# Side-chain swaps in a nanobody against a Methanosarcina cell surface protein

Target, a Methanosarcina cell surface protein or possibly one domain of it: MGSSVQQSTAPASVDKVSTTAVKNGIATAYWLELQAYPSTNTRALWLNVDNDWRYLSKPSSNIETSVQNAFANPDVFQVKVWYSGQKIVGLVVMTK

Starting binder, a 112-residue nanobody: EVQLVESGGGLVQAGGSLRLSCVASGITLANTPMAWYRQPPGNERDWVATIGLTLIAYADSVKGRFTVSRDNAKNTLYLQMNSLEPEDTATYYCWDYESEIWGQGTLVTVSS

Predicted complex (target, then binder):
């Protein structure tokens, strides 16, 4: 992870899978970017996993609510995150 | 092609200041989350600061001393580093979350 040389991306019609391995961990903090009215800007969800902020663009409202609820009830729920480099590629809200 | 080029590194005395720049091409910095990382000699690359749409977050070791910002007109990301300590010695890299591209790095050496 974290080299100064990156593999080039392929054209959209020929998807190129990231060469960065998918890792997972339990989120310890979140930051939910919600734009207040009258903004029309894009939402974002940040989850801190393995001492780094992992990024998800345009989370669904269901993801937003599930993550917030899990962090409001930390004795019961946890958020397990799959990430590739700094991007979230999957997450699960689950009981401990 | 996305390119990120860091500059502004150099040798500075403890207590001094430097401003690092990361000039981007192939992307519009105003529209993408960015970060600064650093790699101390002989160590792994460490997170320093993140600037999102609204998120501005810093590693505990640099809070209050470092400030991340961007200049949309120049398509440039900045890291203002004040009250530098020898422990801040590292190669500093900028990172674009969307394209997943690193820059080449700029070396900062803080002497006591």
């Amino acid at each position: 992870m974290g080299s100064s040389v990156q593999q080039s991306t392929a054209p959209a019609s020929v998807d190129k899978v990231s060469t960065t391995a998918v890792k997972n961990g339990i989120a310890t903090a979140y930051w939910l970017e919600l734009q207040a009215y009258p903004s029309t800007n894009t939402r974002a969800l940040w989850l801190n996993v393995d001492n780094d902020w992992r990024y998800l663009s345009k989370p669904s409202s269901n993801i937003e609510t599930s993550v917030q609820n899990a962090f409001a009830n930390p004795d019961v729920f946890q958020v397990k995150v799959w990430y590739s480099g700094q991007k979230i590629v999957g997450l699960v809200v689950m009981t401990k | 092609e996305v390119q990120l080029v860091e500059s502004g590194g150099g040798l500075v005395q403890a207590g001094g200041s430097l401003r690092l720049s990361c000039v981007a091409s192939g992307i519009t910095l105003a529209n993408t989350p960015m970060a600064w990382y650093r790699q101390p000699p002989g160590n792994e690359r460490d997170w320093v600061a993140t600037i999102g749409l609204t998120l501005i977050a810093y590693a505990d070791s640099v809070k209050g001393r470092f400030t991340v910002s961007r200049d949309n007109a120049k398509n440039t990301l900045y890291l203002q580093m004040n009250s530098l300590e020898p422990e801040d010695t590292a190669t500093y890299y900028c990172w674009d979350y969307e394209s997943e591209i690193w820059g080449q790095g700029t070396l900062v050496t803080v002497s006591s």

The site comprises target Trp31, Glu33, Thr42, Trp46, Asp52, Trp53, Tyr55, Ser57 and Lys87 in strands, and target Asn41, Gln86 and Asn51 in loops. Numbering runs sequentially along each chain, not by an antibody scheme. Residues belong to the binder unless marked as the target's, and CDR1, CDR2 and CDR3 are its variable loops.

Every structure here, and every gain or loss in binding, is computed rather than measured. Each mutant is built on the best design so far, the reference, and compared with it. The first reference is the starting binder, which the modelling cannot place reliably on the target.

## Mutant 1

Is swapping Gly52 to Glu and Leu53 to Val likely to harm binding?

Prediction: Yes, likely harmful. These CDR2 swaps add a charge where there was no side chain and shorten its hydrophobic neighbour. Neither design docks reliably, so contacts cannot explain the loss. The reference stays.

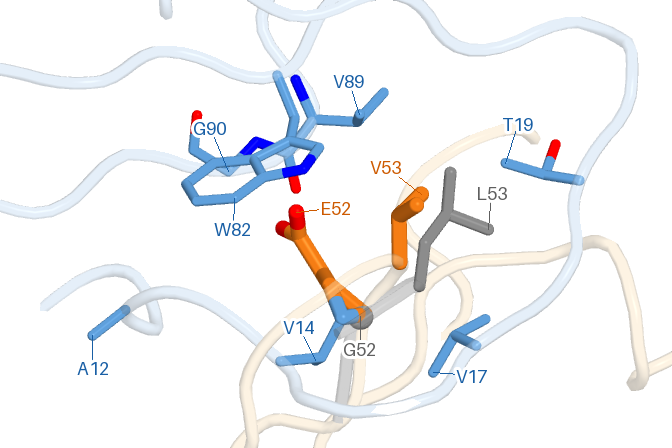
Gly52 to Glu and Leu53 to Val near target Val14, Val17 and Trp82, with the old binder laid onto the new pose (old side chains gray, new orange, target residues blue). In every panel, a dashed line is a polar contact in that particular model; the description keeps to bonds found in a majority of the models.

## Mutant 2

Do Tyr97 to Lys and Glu98 to Ile hurt or help binding?

Prediction: They hurt. CDR3 gives up an aromatic ring and a negative charge for a positive charge and a hydrophobic branch. The pose remains uncertain, and both swaps are dropped.

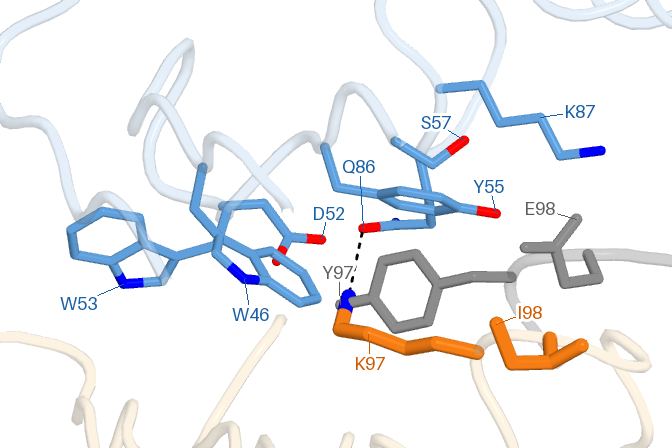
Tyr97 to Lys and Glu98 to Ile, with target Trp46, Tyr55 and Lys87.

## Mutant 3

Do Ala57 to Ile and Ile101 to Ser strengthen the binder's hold?

Prediction: No, binding gets weaker. CDR2 gains bulk while CDR3 gains a small polar group. With no dependable pose, the cause is unclear, and neither swap is kept.

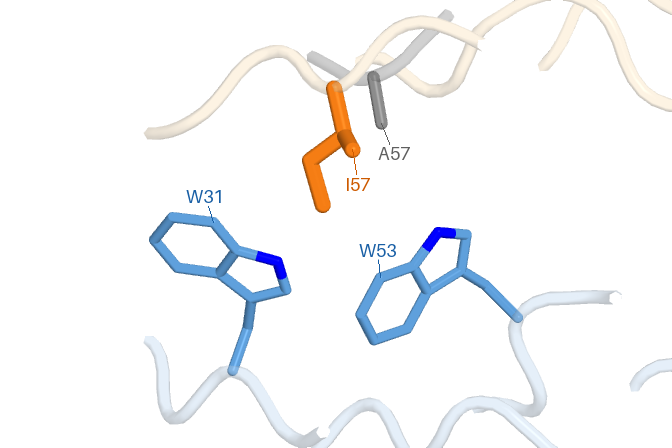
Ala57 to Ile, with target Trp31 and Trp53.

## Mutant 4

Tighter or looser binding after Thr54 to His?

Prediction: Looser. An imidazole ring replaces a small hydroxyl-bearing side chain in CDR2, but there are no trustworthy contacts to compare. Thr54 stays.

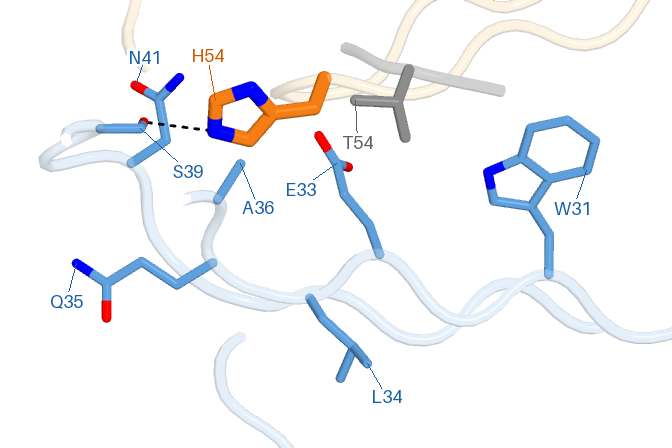
Thr54 to His, with target Glu33, Gln35 and Asn41.

## Mutant 5

Is Tyr97 to Ser likely to harm binding?

Prediction: Yes, likely harmful. This CDR3 position keeps a hydroxyl but loses its ring. That hints that the ring matters, although neither design has a settled pose. Tyr97 stays.

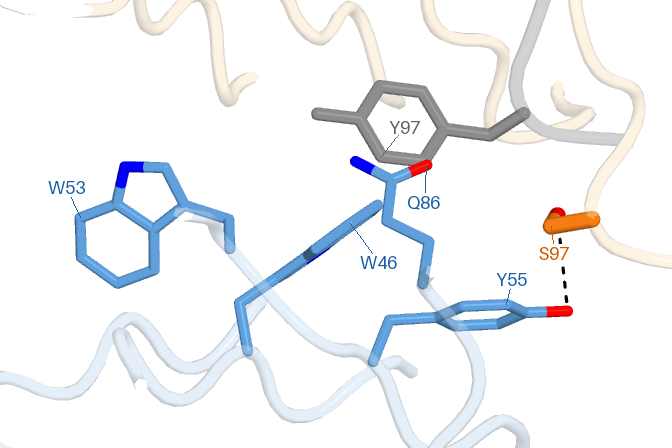
Tyr97 to Ser, with target Trp46, Trp53, Tyr55 and Gln86.

## Mutant 6

Do Asn31 to Gly and Thr50 to Val hurt or help binding?

Prediction: They help, and a credible pose appears. Val50 in CDR2 rests against target Trp31 and Trp46, while Gly31 in CDR1 makes no lasting contact.

Valine resembles threonine with a methyl in place of the hydroxyl, which plausibly suits those tryptophan rings. Glycine could act through loop shape, however, so the credit cannot be divided. This mutant becomes the reference.

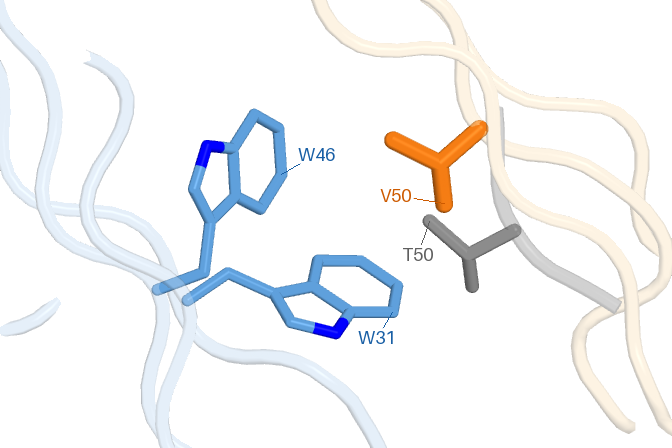
Thr50 to Val, with target Trp31 and Trp46.

## Mutant 7

Do Pro33 to Ile, Gly52 to Gln, Leu53 to Ser and Tyr97 to Trp strengthen the hold?

Prediction: No, binding gets much weaker, and the pose is lost. In the reference, Pro33 in CDR1 and Tyr97 both lie against target Trp46 and Tyr55. Gly52 grazes target Glu33, to which Leu53 makes a backbone hydrogen bond. Larger side chains may crowd this surface, but no single swap can be blamed. All are discarded.

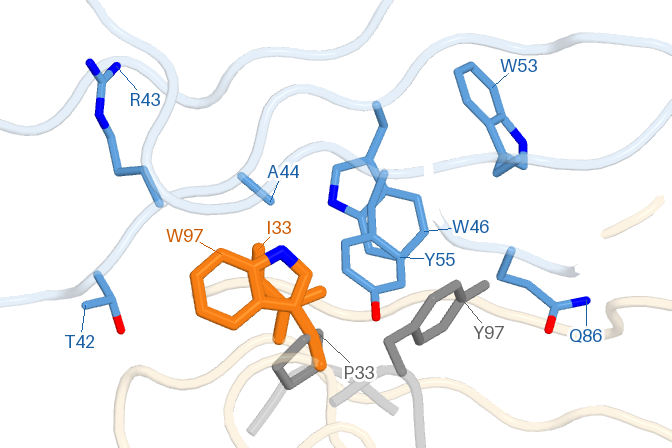
Tyr97 to Trp and Pro33 to Ile, with target Trp46, Trp53 and Tyr55.

## Mutant 8

Tighter or looser after Pro33 to Arg, Thr54 to Val, Tyr97 to Phe and Glu100 to Asp?

Prediction: Much looser, with no reliable pose. Arginine brings a long, charged chain to proline's place against the target's rings. Valine lacks the hydroxyl with which Thr54 hydrogen-bonds to target Glu33, and phenylalanine also drops a hydroxyl. Aspartate may be too short for the salt bridge that Glu100, in CDR3, makes with target Lys87. Any of these could contribute, and the reference stays.

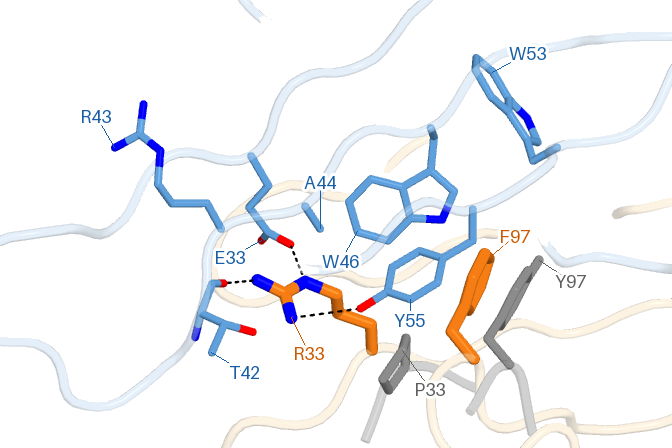
Pro33 to Arg and Tyr97 to Phe, with target Glu33, Trp46 and Tyr55.

## Mutant 9

Is swapping Val50 to Gln and Tyr97 to Trp likely to harm binding?

Prediction: Yes, likely very harmful, and the binder no longer docks convincingly. Both original residues touch target Trp46. A polar amide may suit that patch poorly, and tryptophan may not fit tyrosine's space. Neither swap is kept.

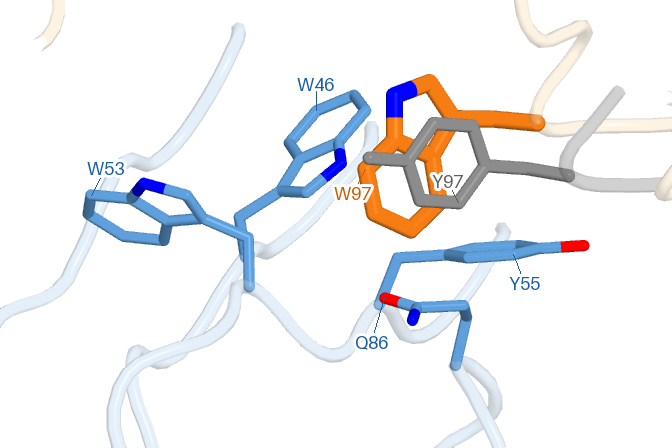
Tyr97 to Trp, with target Trp46, Trp53, Tyr55 and Gln86.

## Mutant 10

Do Ala30 to Gly, Pro33 to Gly, Val50 to Thr and Leu55 to Arg hurt or help?

Prediction: They hurt badly, leaving the pose unresolved. Ala30 in CDR1 has no regular partner, but Pro33, Val50 and CDR2's Leu55 all press on target Trp46, and the latter two also on target Trp31. Shrinking them or making them polar probably undoes that hydrophobic cover. The reference is unchanged.

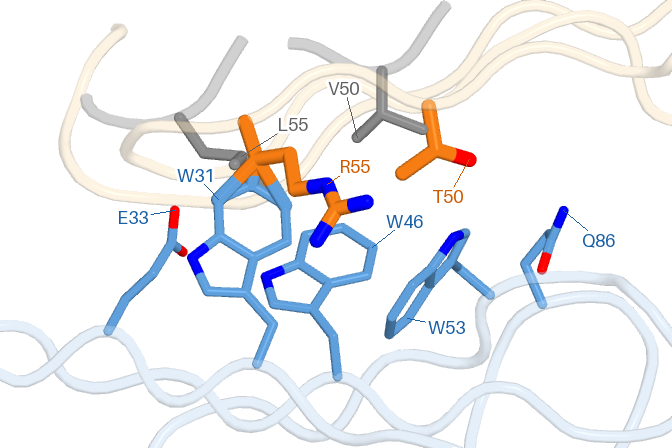
Leu55 to Arg and Val50 to Thr, with target Trp31, Glu33 and Trp46.

## Mutant 11

Does Trp95 to Ser strengthen the hold?

Prediction: Yes, it strengthens binding. Trp95 in CDR3 leans on target Gln86, whereas serine hydrogen-bonds to it. Tyr97 also gains a hydrogen bond to the backbone of target Trp53, while Glu100 loses its salt bridge to target Lys87. The new bonds appear to outweigh that loss, and this mutant becomes the reference.

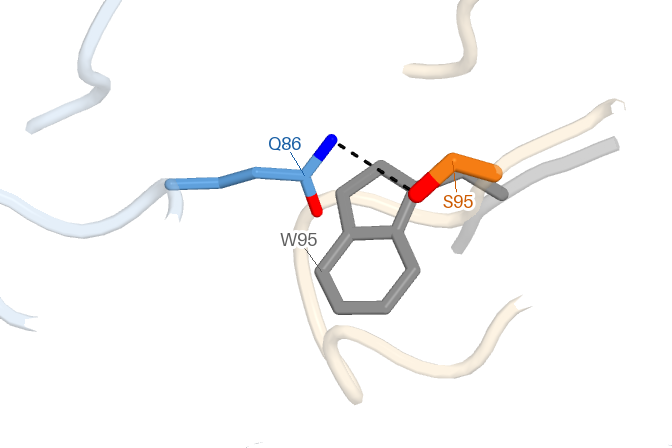
Trp95 to Ser, with target Gln86.

## Mutant 12

Tighter or looser after Pro33 to Ser, Leu53 to Glu, Ser99 to Gly and Ile101 to Pro?

Prediction: Much looser, and the docking turns uncertain. Leu53 sits against target Glu33 and Thr42, so a glutamate there could meet a like charge. Serine offers the target's rings less nonpolar surface than Pro33. Positions 99 and 101 have no stable contacts, though glycine and proline could reshape CDR3. None is carried forward.

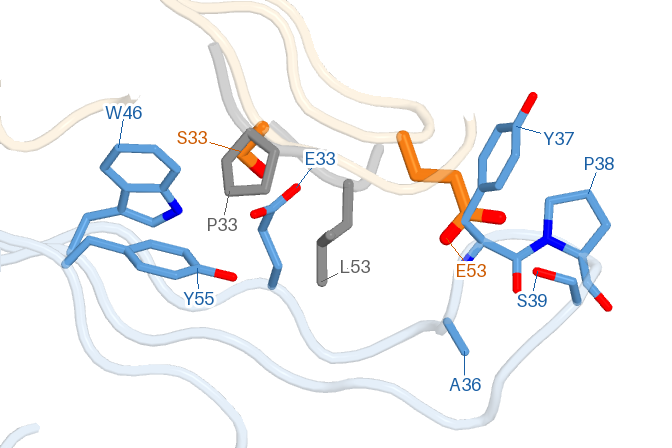
Leu53 to Glu and Pro33 to Ser, laid onto the earlier design's pose, with target Glu33, Trp46 and Tyr55.

## Mutant 13

Is Tyr97 to Gln likely to harm binding?

Prediction: Yes, likely very harmful. This swap alone costs the binder its pose. Tyr97 nestles against target Trp46, Tyr55 and Gln86 and hydrogen-bonds to the backbone of target Trp53. Glutamine can form hydrogen bonds but, like the serine tried earlier, has no ring, so aromatic packing is probably what is missed. Tyr97 stays.

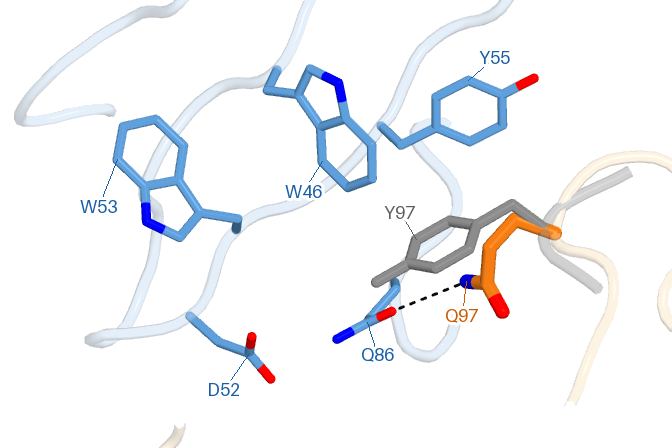
Tyr97 to Gln, with target Trp46, Trp53, Tyr55 and Gln86.

## Mutant 14

Do Leu53 to Phe, Ser95 to Trp, Ser99 to Val and Ile101 to Lys hurt or help?

Prediction: They help. Phe53 keeps leucine's backbone hydrogen bond to target Glu33 and its packing on target Glu33 and Thr42, and also reaches target Ala44. Trp95 returns to lean on target Gln86 in place of serine's hydrogen bond. Val99 and Lys101 find no steady partner.

Elsewhere, Thr54 meets target Ala36, Glu98 meets target Tyr55, and the Glu100 salt bridge returns. Hydrogen bonds from Tyr97 to target Trp53 and from Glu98 to target Lys87 disappear. Broader packing may explain the gain, and all four swaps enter the reference.

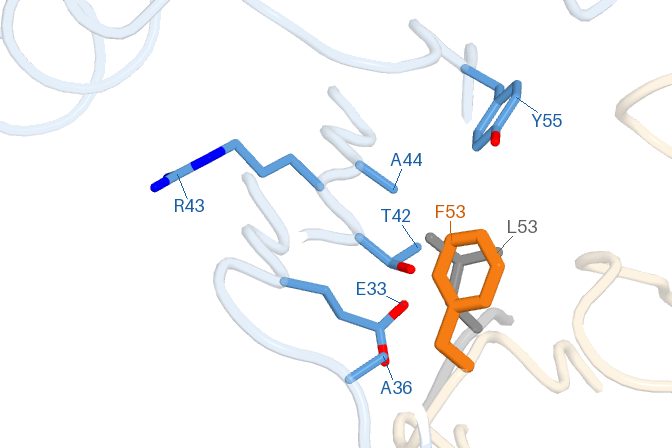
Leu53 to Phe, with target Glu33, Thr42 and Ala44.

## Mutant 15

Does Phe53 to Leu strengthen the hold?

Prediction: No, binding gets much weaker. Leucine retains the contacts with target Glu33 and Thr42 but falls short of target Ala44, and Thr54 loses touch with target Ala36. This lone reversal shows that Phe53 matters in this background, perhaps because its larger, flat ring seats CDR2 better. Phe53 stays.

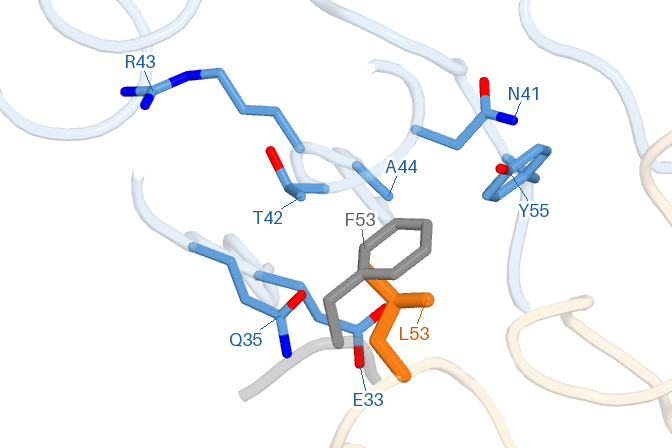
Phe53 to Leu, with target Glu33, Thr42 and Ala44.

## Mutant 16

Tighter or looser after Gly52 to Asn, Leu55 to Asn, Ala57 to Pro and Tyr97 to Gln?

Prediction: Much looser, with no convincing placement. Gly52 only brushes target Glu33 and Trp46, but Leu55 and Ala57 both cover target Trp31. Asparagine makes position 55 polar, and proline may distort the backbone. Since Tyr97 to Gln is very damaging alone in an earlier reference, it could account for the loss by itself. All four are dropped.

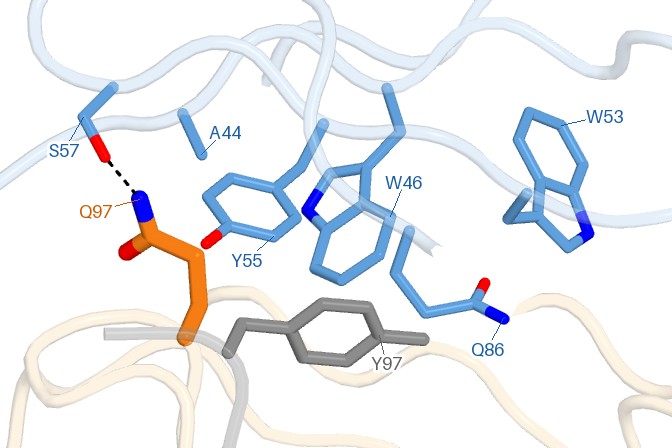
Tyr97 to Gln, with target Trp46, Tyr55 and Gln86.

## Mutant 17

Is Thr54 to Tyr likely to harm binding?

Prediction: No, likely beneficial. Tyr54 keeps the backbone hydrogen bond to target Glu33 but gives up threonine's side-chain bond to it and the packing on target Ala36 and Tyr37. Phe53 also loses target Ala44, so that contact is not essential.

The contacts do not explain this gain. Nor is any ring enough, since histidine fares worse than threonine in the starting binder. Tyr54 joins the reference.

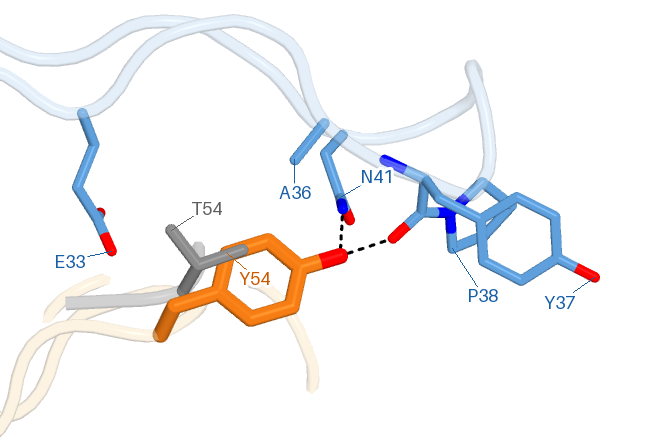
Thr54 to Tyr, with target Glu33, Ala36 and Tyr37.

## What this target wants from a binder

The best design overall is mutant 17: EVQLVESGGGLVQAGGSLRLSCVASGITLAGTPMAWYRQPPGNERDWVAVIGFYLIAYADSVKGRFTVSRDNAKNTLYLQMNSLEPEDTATYYCWDYEVEKWGQGTLVTVSS

It carries Asn31 to Gly, Thr50 to Val, Leu53 to Phe, Thr54 to Tyr, Ser99 to Val and Ile101 to Lys. It is predicted to bind far better than the starting binder, though confidence in its interface is only moderate.

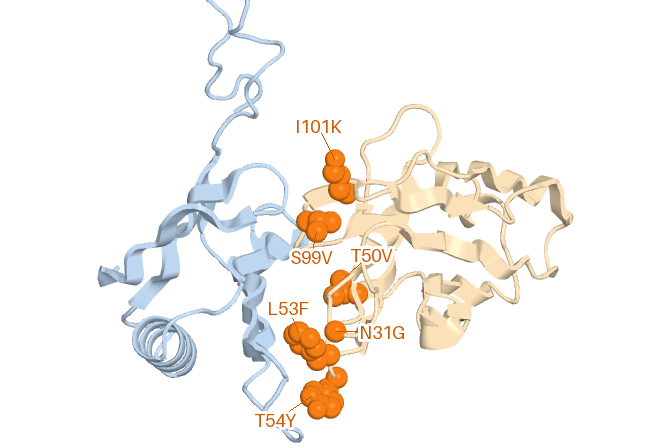
The final complex, with the target pale blue, the binder pale orange and side chains that differ from the start as orange spheres.

The predictions favor nonpolar cover for the target's aromatic patch. Val50 and Leu55 lie on target Trp31 and Trp46, Pro33 and Tyr97 on target Trp46 and Tyr55, and Ala57 and framework Trp47 on target Trp31. Single swaps support tyrosine at 97, phenylalanine over leucine at 53 and tyrosine over threonine at 54.

Polar contacts surround this patch in the model. The backbone of residues 53 to 55 hydrogen-bonds to target Glu33, framework Tyr37 to target Asp52, and Glu98 to target Tyr55 and Ser57, while Glu100 pairs with target Lys87. Position 95, beside target Gln86, accommodates tryptophan or serine.

The predictions argue most clearly against small or polar replacements for the ring at 97, and against returning 53 to leucine. They also disfavor polar residues at 50 and 55 and replacing Pro33 or Gly52, though those changes are only seen in combination with others.